Client: The target is the ribonuclease P protein component from Actinomycetes: MRRSADFQQTVRRGARGGRDTLVVHLTTSTDPGPPVVGLVVSRAVGNAVTRNRVKRRLRALVTARLGDVPDGSLLVVRAQPAAARSSSGELGRDLDRALTTARRRLTGRDEHRAPA

My starting nanobody, numbered sequentially along its chain, is: EVQLVESGGGVVQPGGSLRLSCAASGFTISDSSMYWYRQAAGIERELIAAIYPDGSINYVDSVKGRFTISRDNSENTMYLQMNSLRAEDTGLYYCARSEERGGHDIGRLTPDSWGQGTLVTVSS

The predicted pose of the binder on its target:
């Protein structure tokens, strides 16, 4: 699996769920197995200490919700700068809402036109 | 070739303790995100603990305060110390890893390699 290219394509082409503290990108993978999930915490979030704190919180929150991510999908969770000043509770609520939005948009794309 | 070999499973009474080991080969354990998952009968396997290259550690709520993940980089081995075991901890325990690529701010959070599992039974 081409890890970096797959995540870039998911961000570019995936169904998006955006919230104040994070953005979720979700797409269908060609692999039918368990979901593949990535996390992006860039320098826009803050210095190394801040990024590590945000990364740790999001890792815990995302892995606790892996059962909510459909098999055969690629998910990227990207931290926004606001994540640096947000609690784990705020991040968790944003993550839940972003996932719900992204799943709805992905399903809506499938329902709008049946594959030819 | 990446290999992960779990050991240390067994039968233990409630309230007891067990230490699991994961011997890794084909990669350097400190360069990867390492995980313990467990699978009870009839349930999908679930993450219970993770240790990352930077040394940070995550636990799910059900094991916090009872389980301790650690690694010994000189032995290329990860451990799970399980204390205050409960019947609900019974299951097949898997060591897993994801390759840490570094740079570009992208990190994989789901395993790319799995061990065979070691059985833990907590029975009265």
């Amino acid at each position: 699996m081409r890890r970096s290219a797959d995540f870039q394509q998911t961000v570019r082409r995936g169904a998006r769920g955006g919230r104040d503290t994070l953005v979720v990108h979700l797409t269908t993978s060609t692999d039918p197995g368990p979901p593949v999930v990535g996390l992006v915490v860039s320098r826009a979030v803050g210095n190394a200490v801040t990024r590590n704190r945000v990364k740790r919180r999001l890792r815990a929150l995302v892995t606790a919700r892996l059962g909510d991510v459909p098999d055969g999908s690629l998910l990227v969770v990207r931290a926004q700068p606001a994540a640096a000043r947000s609690s784990s509770g705020e991040l968790g609520r944003d993550l839940d809402r972003a996932l719900t939005t992204a799943r709805r948009r992905l399903t809506g794309r499938d329902e709008h036109r049946a594959p030819a | 070739e990446v290999q992960l070999v779990e050991s240390g499973g067994g039968v233990v009474q409630p309230g007891g303790s067990l230490r699991l080991s994961c011997a890794a080969s084909g990669f350097t354990i400190s360069d990867s995100s390492m995980y313990w998952y467990r699978q009870a009968a009839g349930i999908e396997r679930e993450l219970i603990a993770a240790i990352y290259p930077d040394g940070s550690i995550n636990y799910v709520d059900s094991v916090k305060g009872r389980f301790t993940i650690s690694r010994d980089n000189s032995e290329n081995t990860m451990y799970l110390q399980m204390n205050s075991l409960r019947a609900e901890d019974t299951g097949l325990y898997y060591c897993a890893r994801s390759e840490e690529r570094g740079g570009h701010d992208i990190g994989r959070l789901t395993p790319d390699s799995w061990g065979q599992g070691t059985l833990v039974t907590v029975s009265s």

Consultant: Every structure here, and every judgment that binding rises, falls or holds, is computed rather than measured.

Client: What's the verdict on the first round, S56E in the binder's CDR2?

Consultant: Predicted to be detrimental. S56 rests against the target's R56 and hydrogen-bonds to its R59, but with glutamate no reliable pose emerges. Nearby arginines evidently don't guarantee that an acid will fit.

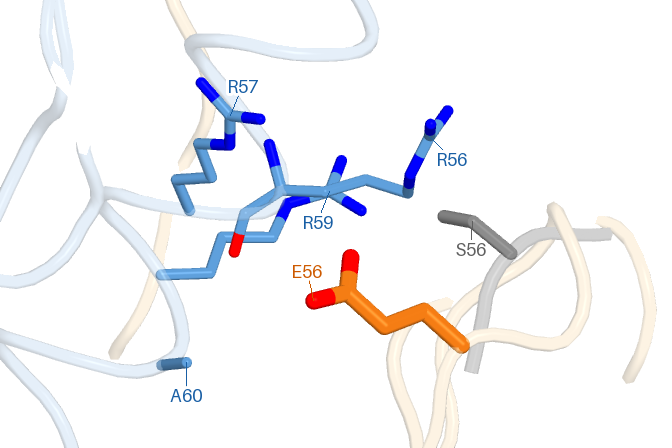
S56E beside target R56 and R59, with the old side chain gray, the new one orange and target residues blue. Only one of the repeated predictions is pictured each time, with dashes for its possible hydrogen bonds; a bond that most other predictions lack is treated as absent in the text.

Client: Does T110W in CDR3 improve binding?

Consultant: No, it's modelled as roughly neutral, so the baseline stays. T110 touches target V37 and hydrogen-bonds to its backbone. Tryptophan gives up that bond but covers both V36 and V37, while binder Y37 gains contact with target P34. These changes may cancel out.

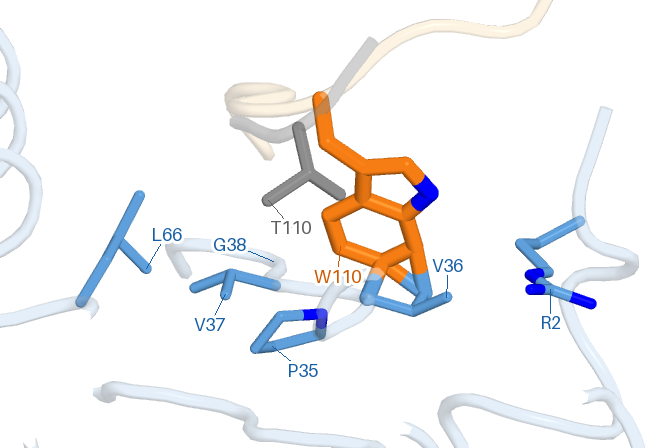
T110W with target V36, V37 and L66.

Client: I only have budget for variants that improve binding. Does I106F qualify?

Consultant: It qualifies; predicted binding goes up. Isoleucine at this CDR3 position contacts only target F7, whereas phenylalanine also reaches G38 and V40. The broad ring probably covers this nonpolar patch more fully. I106F joins the baseline.

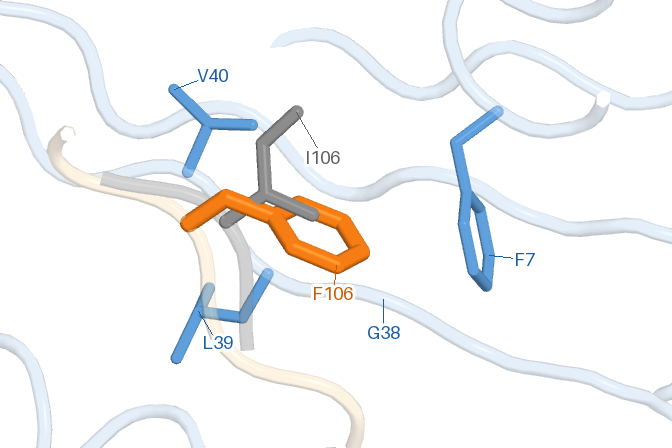
I106F with target F7, G38 and V40.

Client: Verdict on L109G?

Consultant: Strongly detrimental in the prediction. L109 in CDR3 makes a backbone hydrogen bond with target V37 and nestles among V37, L39, R59 and V62. The glycine variant can't be placed with confidence, plausibly because it removes a hydrophobic anchor and loosens the loop.

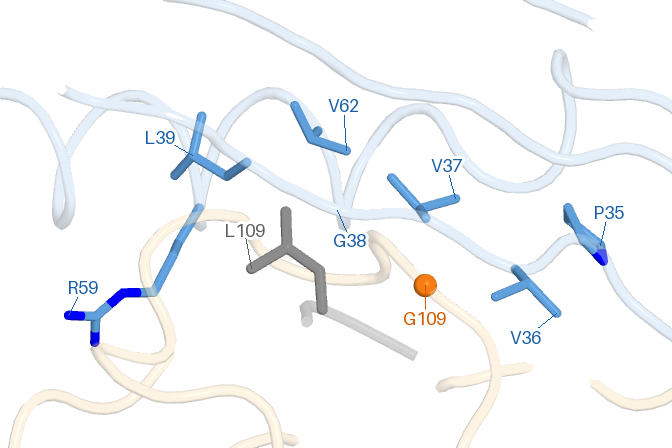
L109G laid onto the earlier design's pose, with target V37, L39, R59 and V62.

Client: Does T110N improve binding?

Consultant: No, it makes predicted binding much worse. Threonine lies against target V36 and V37 and bonds to the V37 backbone, while asparagine leaves the pose uncertain. Its polar amide may suit those valines less well than threonine or tryptophan does.

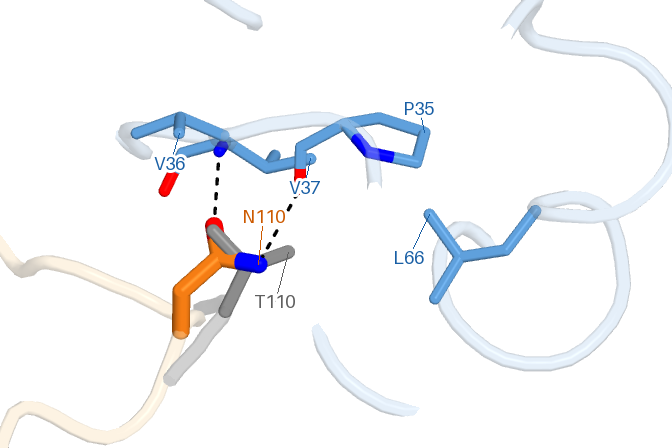
T110N with target V36, V37 and L66.

Client: Is N58R worth my budget?

Consultant: It isn't; expected binding drops sharply. N58 in CDR2 sits against A60 on a target helix, and arginine yields no dependable pose. A long, positive side chain may be crowded there, or repelled by the target's own arginines.

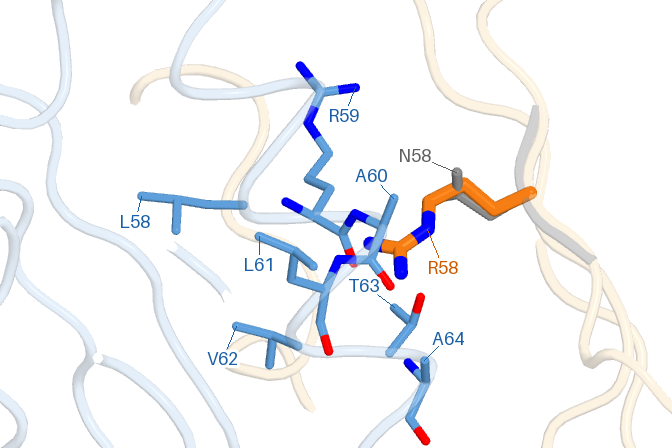
N58R laid onto the earlier design's pose, with target R59, A60 and T63.

Client: Verdict on Y52F?

Consultant: Neutral, as modelled. Either ring at this CDR2 position leans on target R59, suggesting that the hydroxyl adds little in this round. The baseline keeps tyrosine.

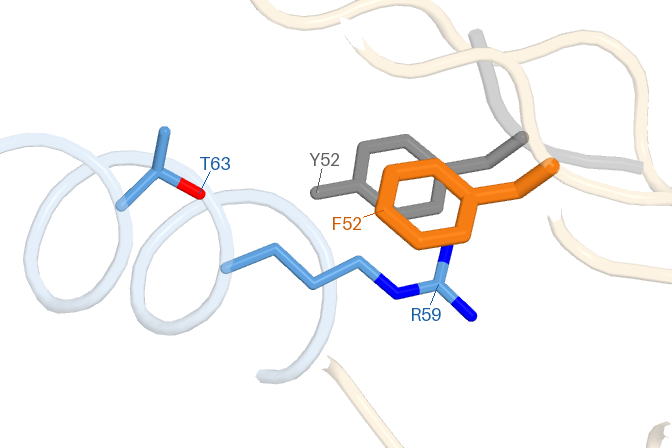
Y52F with target R59 and T63.

Client: Does G107F improve binding?

Consultant: Yes, it's predicted to, and the swap is carried forward. This CDR3 residue keeps its backbone hydrogen bond with target L39, and the new ring meets target K55, probably along the lysine's hydrocarbon stem. Binder E100 gains a salt bridge to that lysine and binder E44 reaches target D71, although binder D54 loses its bridge to target R56.

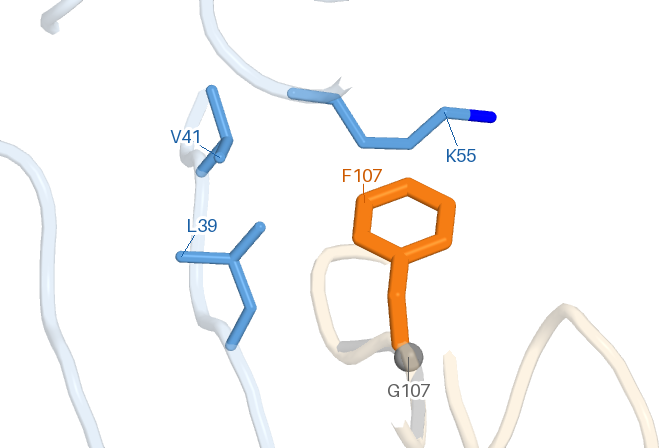
G107F with target L39, V41 and K55.

Client: Does T110V qualify for the budget?

Consultant: It doesn't; computed binding falls steeply. T110 now touches target V36, V37 and L66 and still bonds to the V37 backbone. Valine has a similar shape but no hydroxyl, and gives no trustworthy pose. The missing bond may matter, but tryptophan managed without it on an earlier baseline, perhaps through its larger surface.

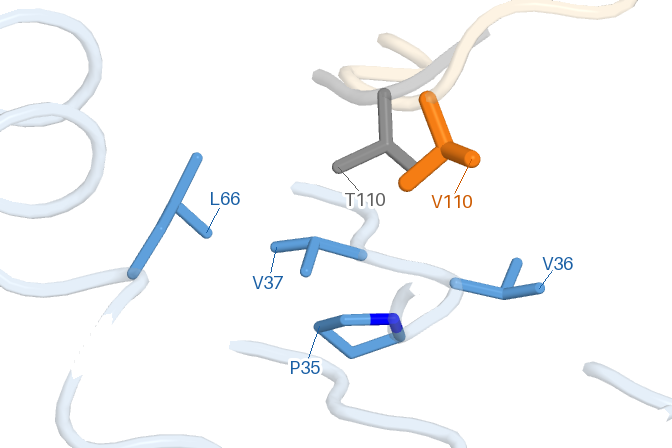
T110V with target V36, V37 and L66.

Client: Verdict on D54S?

Consultant: Predicted to be highly detrimental. D54 in CDR2 forms a salt bridge with target R59, and with serine the binder's placement becomes unclear. Losing that charge pair is the likely cause.

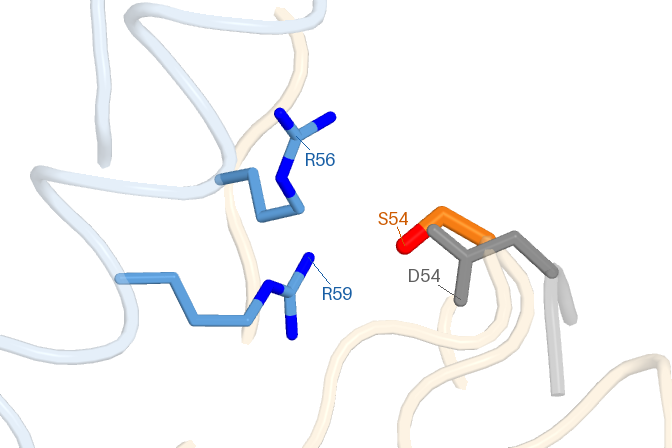
D54S with target R56 and R59.

Client: Does N58S improve binding?

Consultant: No, modelled binding gets worse. N58 only grazes target A60 and T63 in this baseline, and serine holds no lasting contact. It may be too short, though such light contacts explain the loss only weakly.

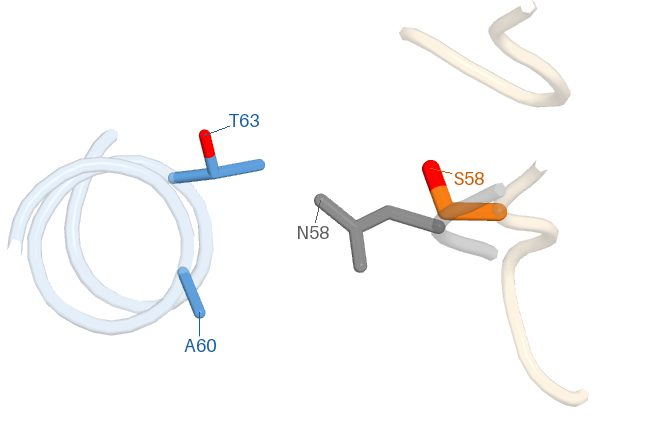
N58S with target A60 and T63.

Client: Would R108F earn a place in my budget?

Consultant: It would; predicted binding rises greatly. Arginine at this CDR3 position merely brushes target F7, V36, V37 and G38, while phenylalanine settles against R3 and F7. Binder E100 adds a salt bridge to target R59, and binder D112 meets target R3. The swap probably both improves packing and removes a positive charge from a basic neighborhood. It enters the baseline.

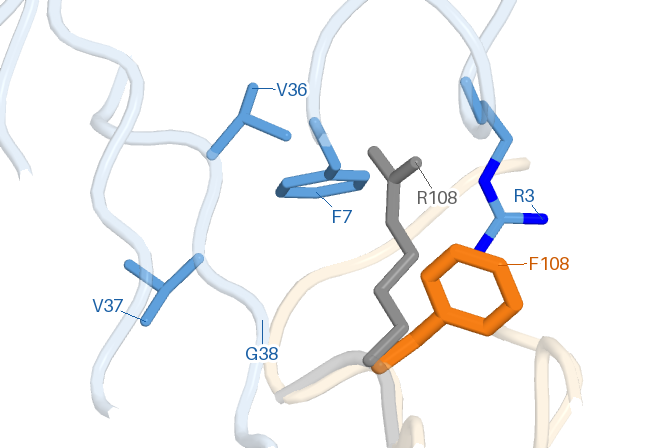
R108F with target R3, F7 and V36.

Client: Verdict on D105S?

Consultant: Neutral by prediction, so D105 stays in CDR3. Serine preserves the backbone hydrogen bond with target V41 and the contact with S42, losing only the packing against V41. The main chain seems to matter more here than the charge.

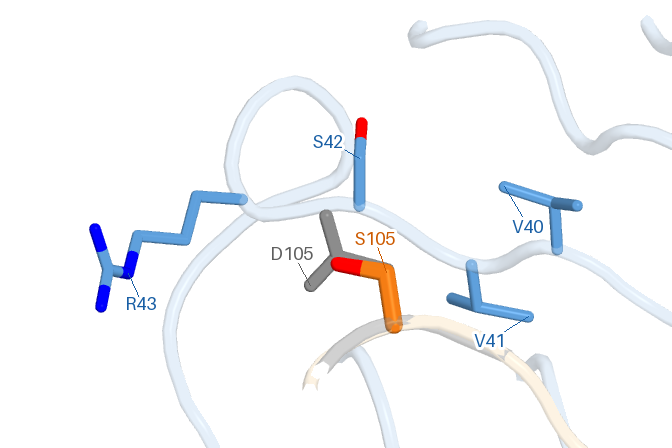
D105S with target V41, S42 and R43.

Client: Does F107M improve binding?

Consultant: No, it's expected to make binding far worse. Methionine retains the backbone bond to target L39 and the K55 contact, and even adds packing against L39. However, binder E100 loses its salt bridges to target K55 and R59, and binder N58 comes away from target T63. The rigid ring may organize its surroundings in a way a flexible chain can't.

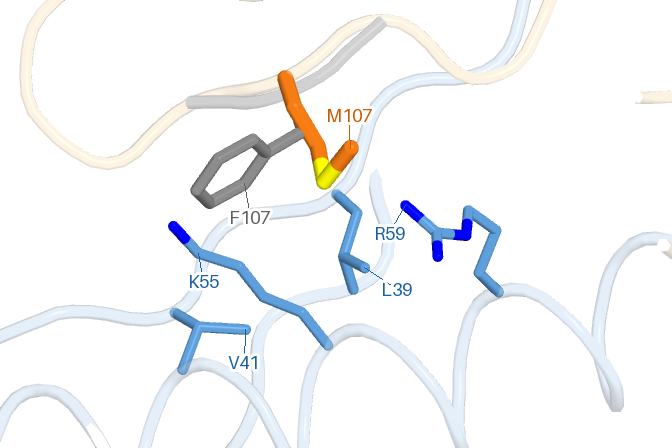
F107M with target L39, K55 and R59.

Client: Does F107L make the cut for funding?

Consultant: It doesn't; predicted binding goes down a long way. Like methionine, leucine keeps the backbone bond and touches target L39 and K55, yet binder E100 again loses its bridge to K55. That shared loss suggests hydrophobicity alone can't replace the ring.

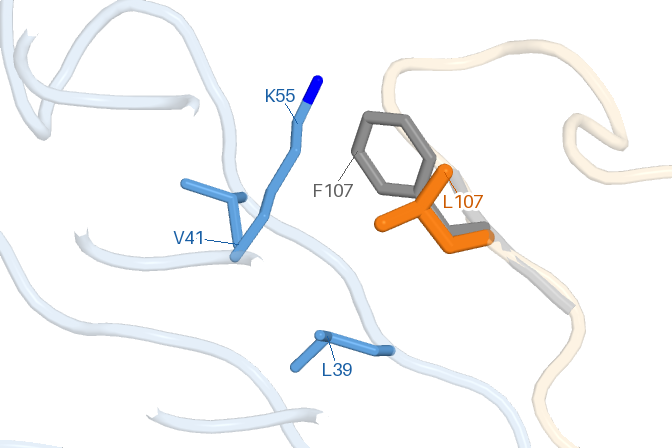
F107L with target L39, V41 and K55.

Client: Verdict on S56A?

Consultant: Computed to be neutral, and not adopted. Alanine loses serine's hydrogen bond to target R59 and only skims R56 and R59. That bond looks dispensable, so glutamate's earlier penalty more likely came from its own bulk or charge.

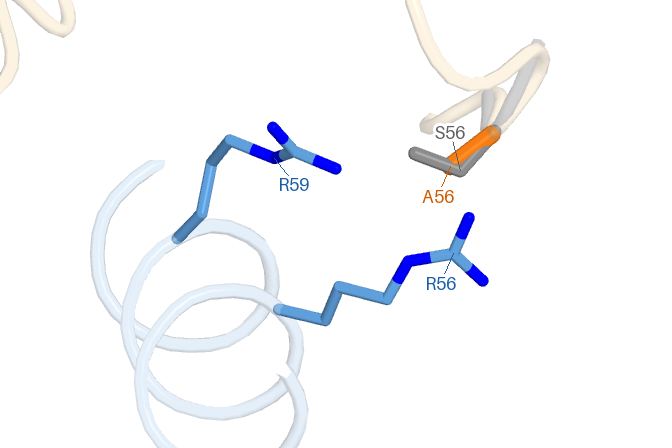
S56A with target R56 and R59.

Client: Does E99A improve binding?

Consultant: No, the prediction is roughly neutral. Neither glutamate nor alanine at this CDR3 position engages the target consistently, which fits the lack of effect. The baseline is unchanged.

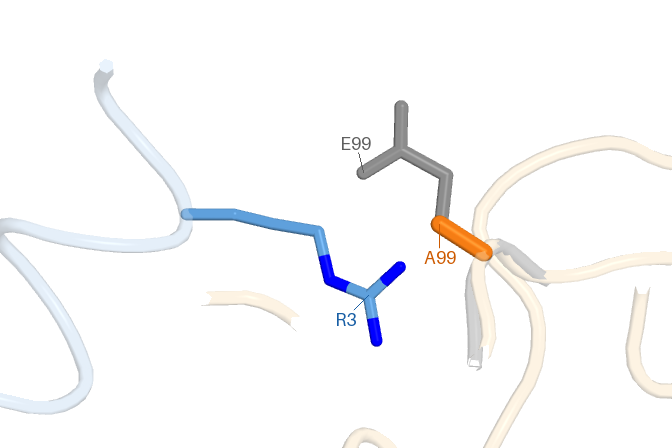
E99A with target R3.

Client: Should I spend budget on N58L?

Consultant: No; modelled binding goes down. Leucine touches target A60 and T63 just as asparagine now does, so the local contacts don't explain it. Farther away, binder L47, T110 and W114 lose contact with target L66, V36 and P34 respectively, which may reflect a shift in how the binder sits.

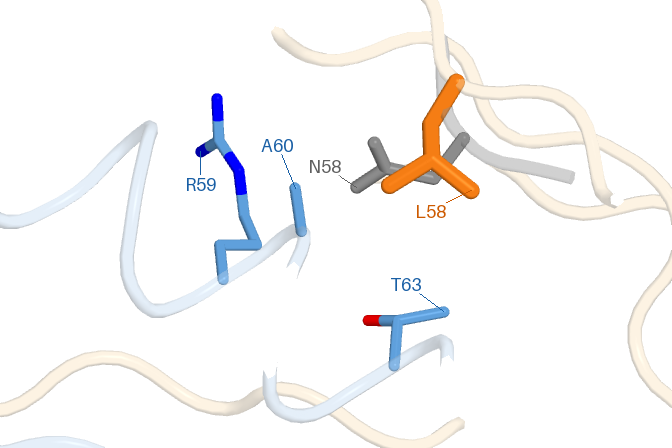
N58L with target R59, A60 and T63.

Client: Verdict on F108W?

Consultant: Predicted neutral, so phenylalanine stays. Tryptophan keeps contact with target R3 but trades F7 for V36. The backbone of binder P111 gains a hydrogen bond to target R3, while binder T110 loses target V36. It looks like an even exchange.

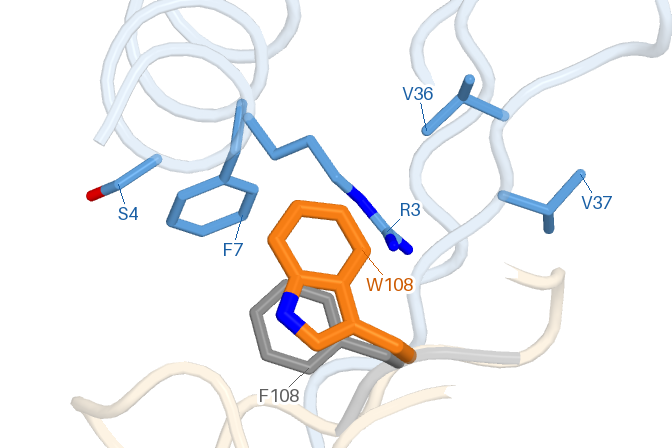
F108W with target R3, F7 and V36.

Client: Which design ranks highest overall?

Consultant: The one carrying I106F, G107F and R108F, which is predicted to bind far better than the start and has a confidently modelled interface: EVQLVESGGGVVQPGGSLRLSCAASGFTISDSSMYWYRQAAGIERELIAAIYPDGSINYVDSVKGRFTISRDNSENTMYLQMNSLRAEDTGLYYCARSEERGGHDFFFLTPDSWGQGTLVTVSS

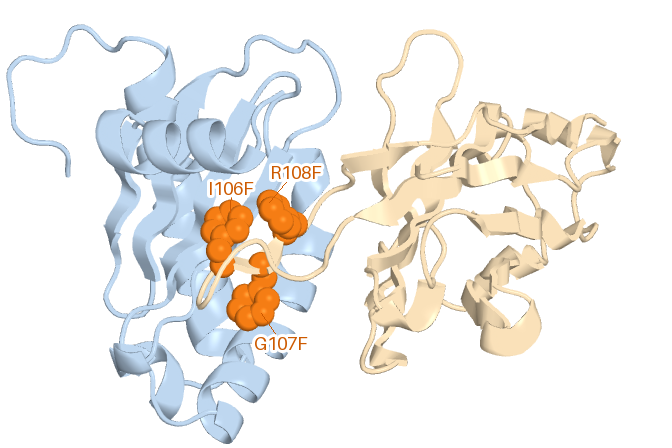
The whole final complex, with the target pale blue, the binder pale orange and the side chains from I106F, G107F and R108F as orange spheres.

Client: So what does this target want from a binder?

Consultant: The predictions favor a CDR3 that runs along the target's strand, with binder positions 105, 107 and 109 making backbone hydrogen bonds to target V41, L39 and V37. On that backbone they favor three phenylalanines: 106 against target F7, G38 and V40, 107 against K55, and 108 against R3 and F7, where tryptophan also serves. Binder L109 appears to be a hydrophobic anchor, and position 110 takes threonine or, on the starting design, tryptophan.

Around that core, the favored design sets acids against the target's basic helix, with binder D54 pairing with R59 and binder E100 with K55 and R59. Asparagine is the best residue tried at binder position 58, while Y52F, S56A, E99A and D105S are each tolerated.

In the binder, the predictions argue against glycine at 109, serine at 54, methionine or leucine at 107, asparagine or valine at 110, arginine at 58 or 108, and glutamate at 56. Even on this positively charged surface, an acid seems to help only where its position suits.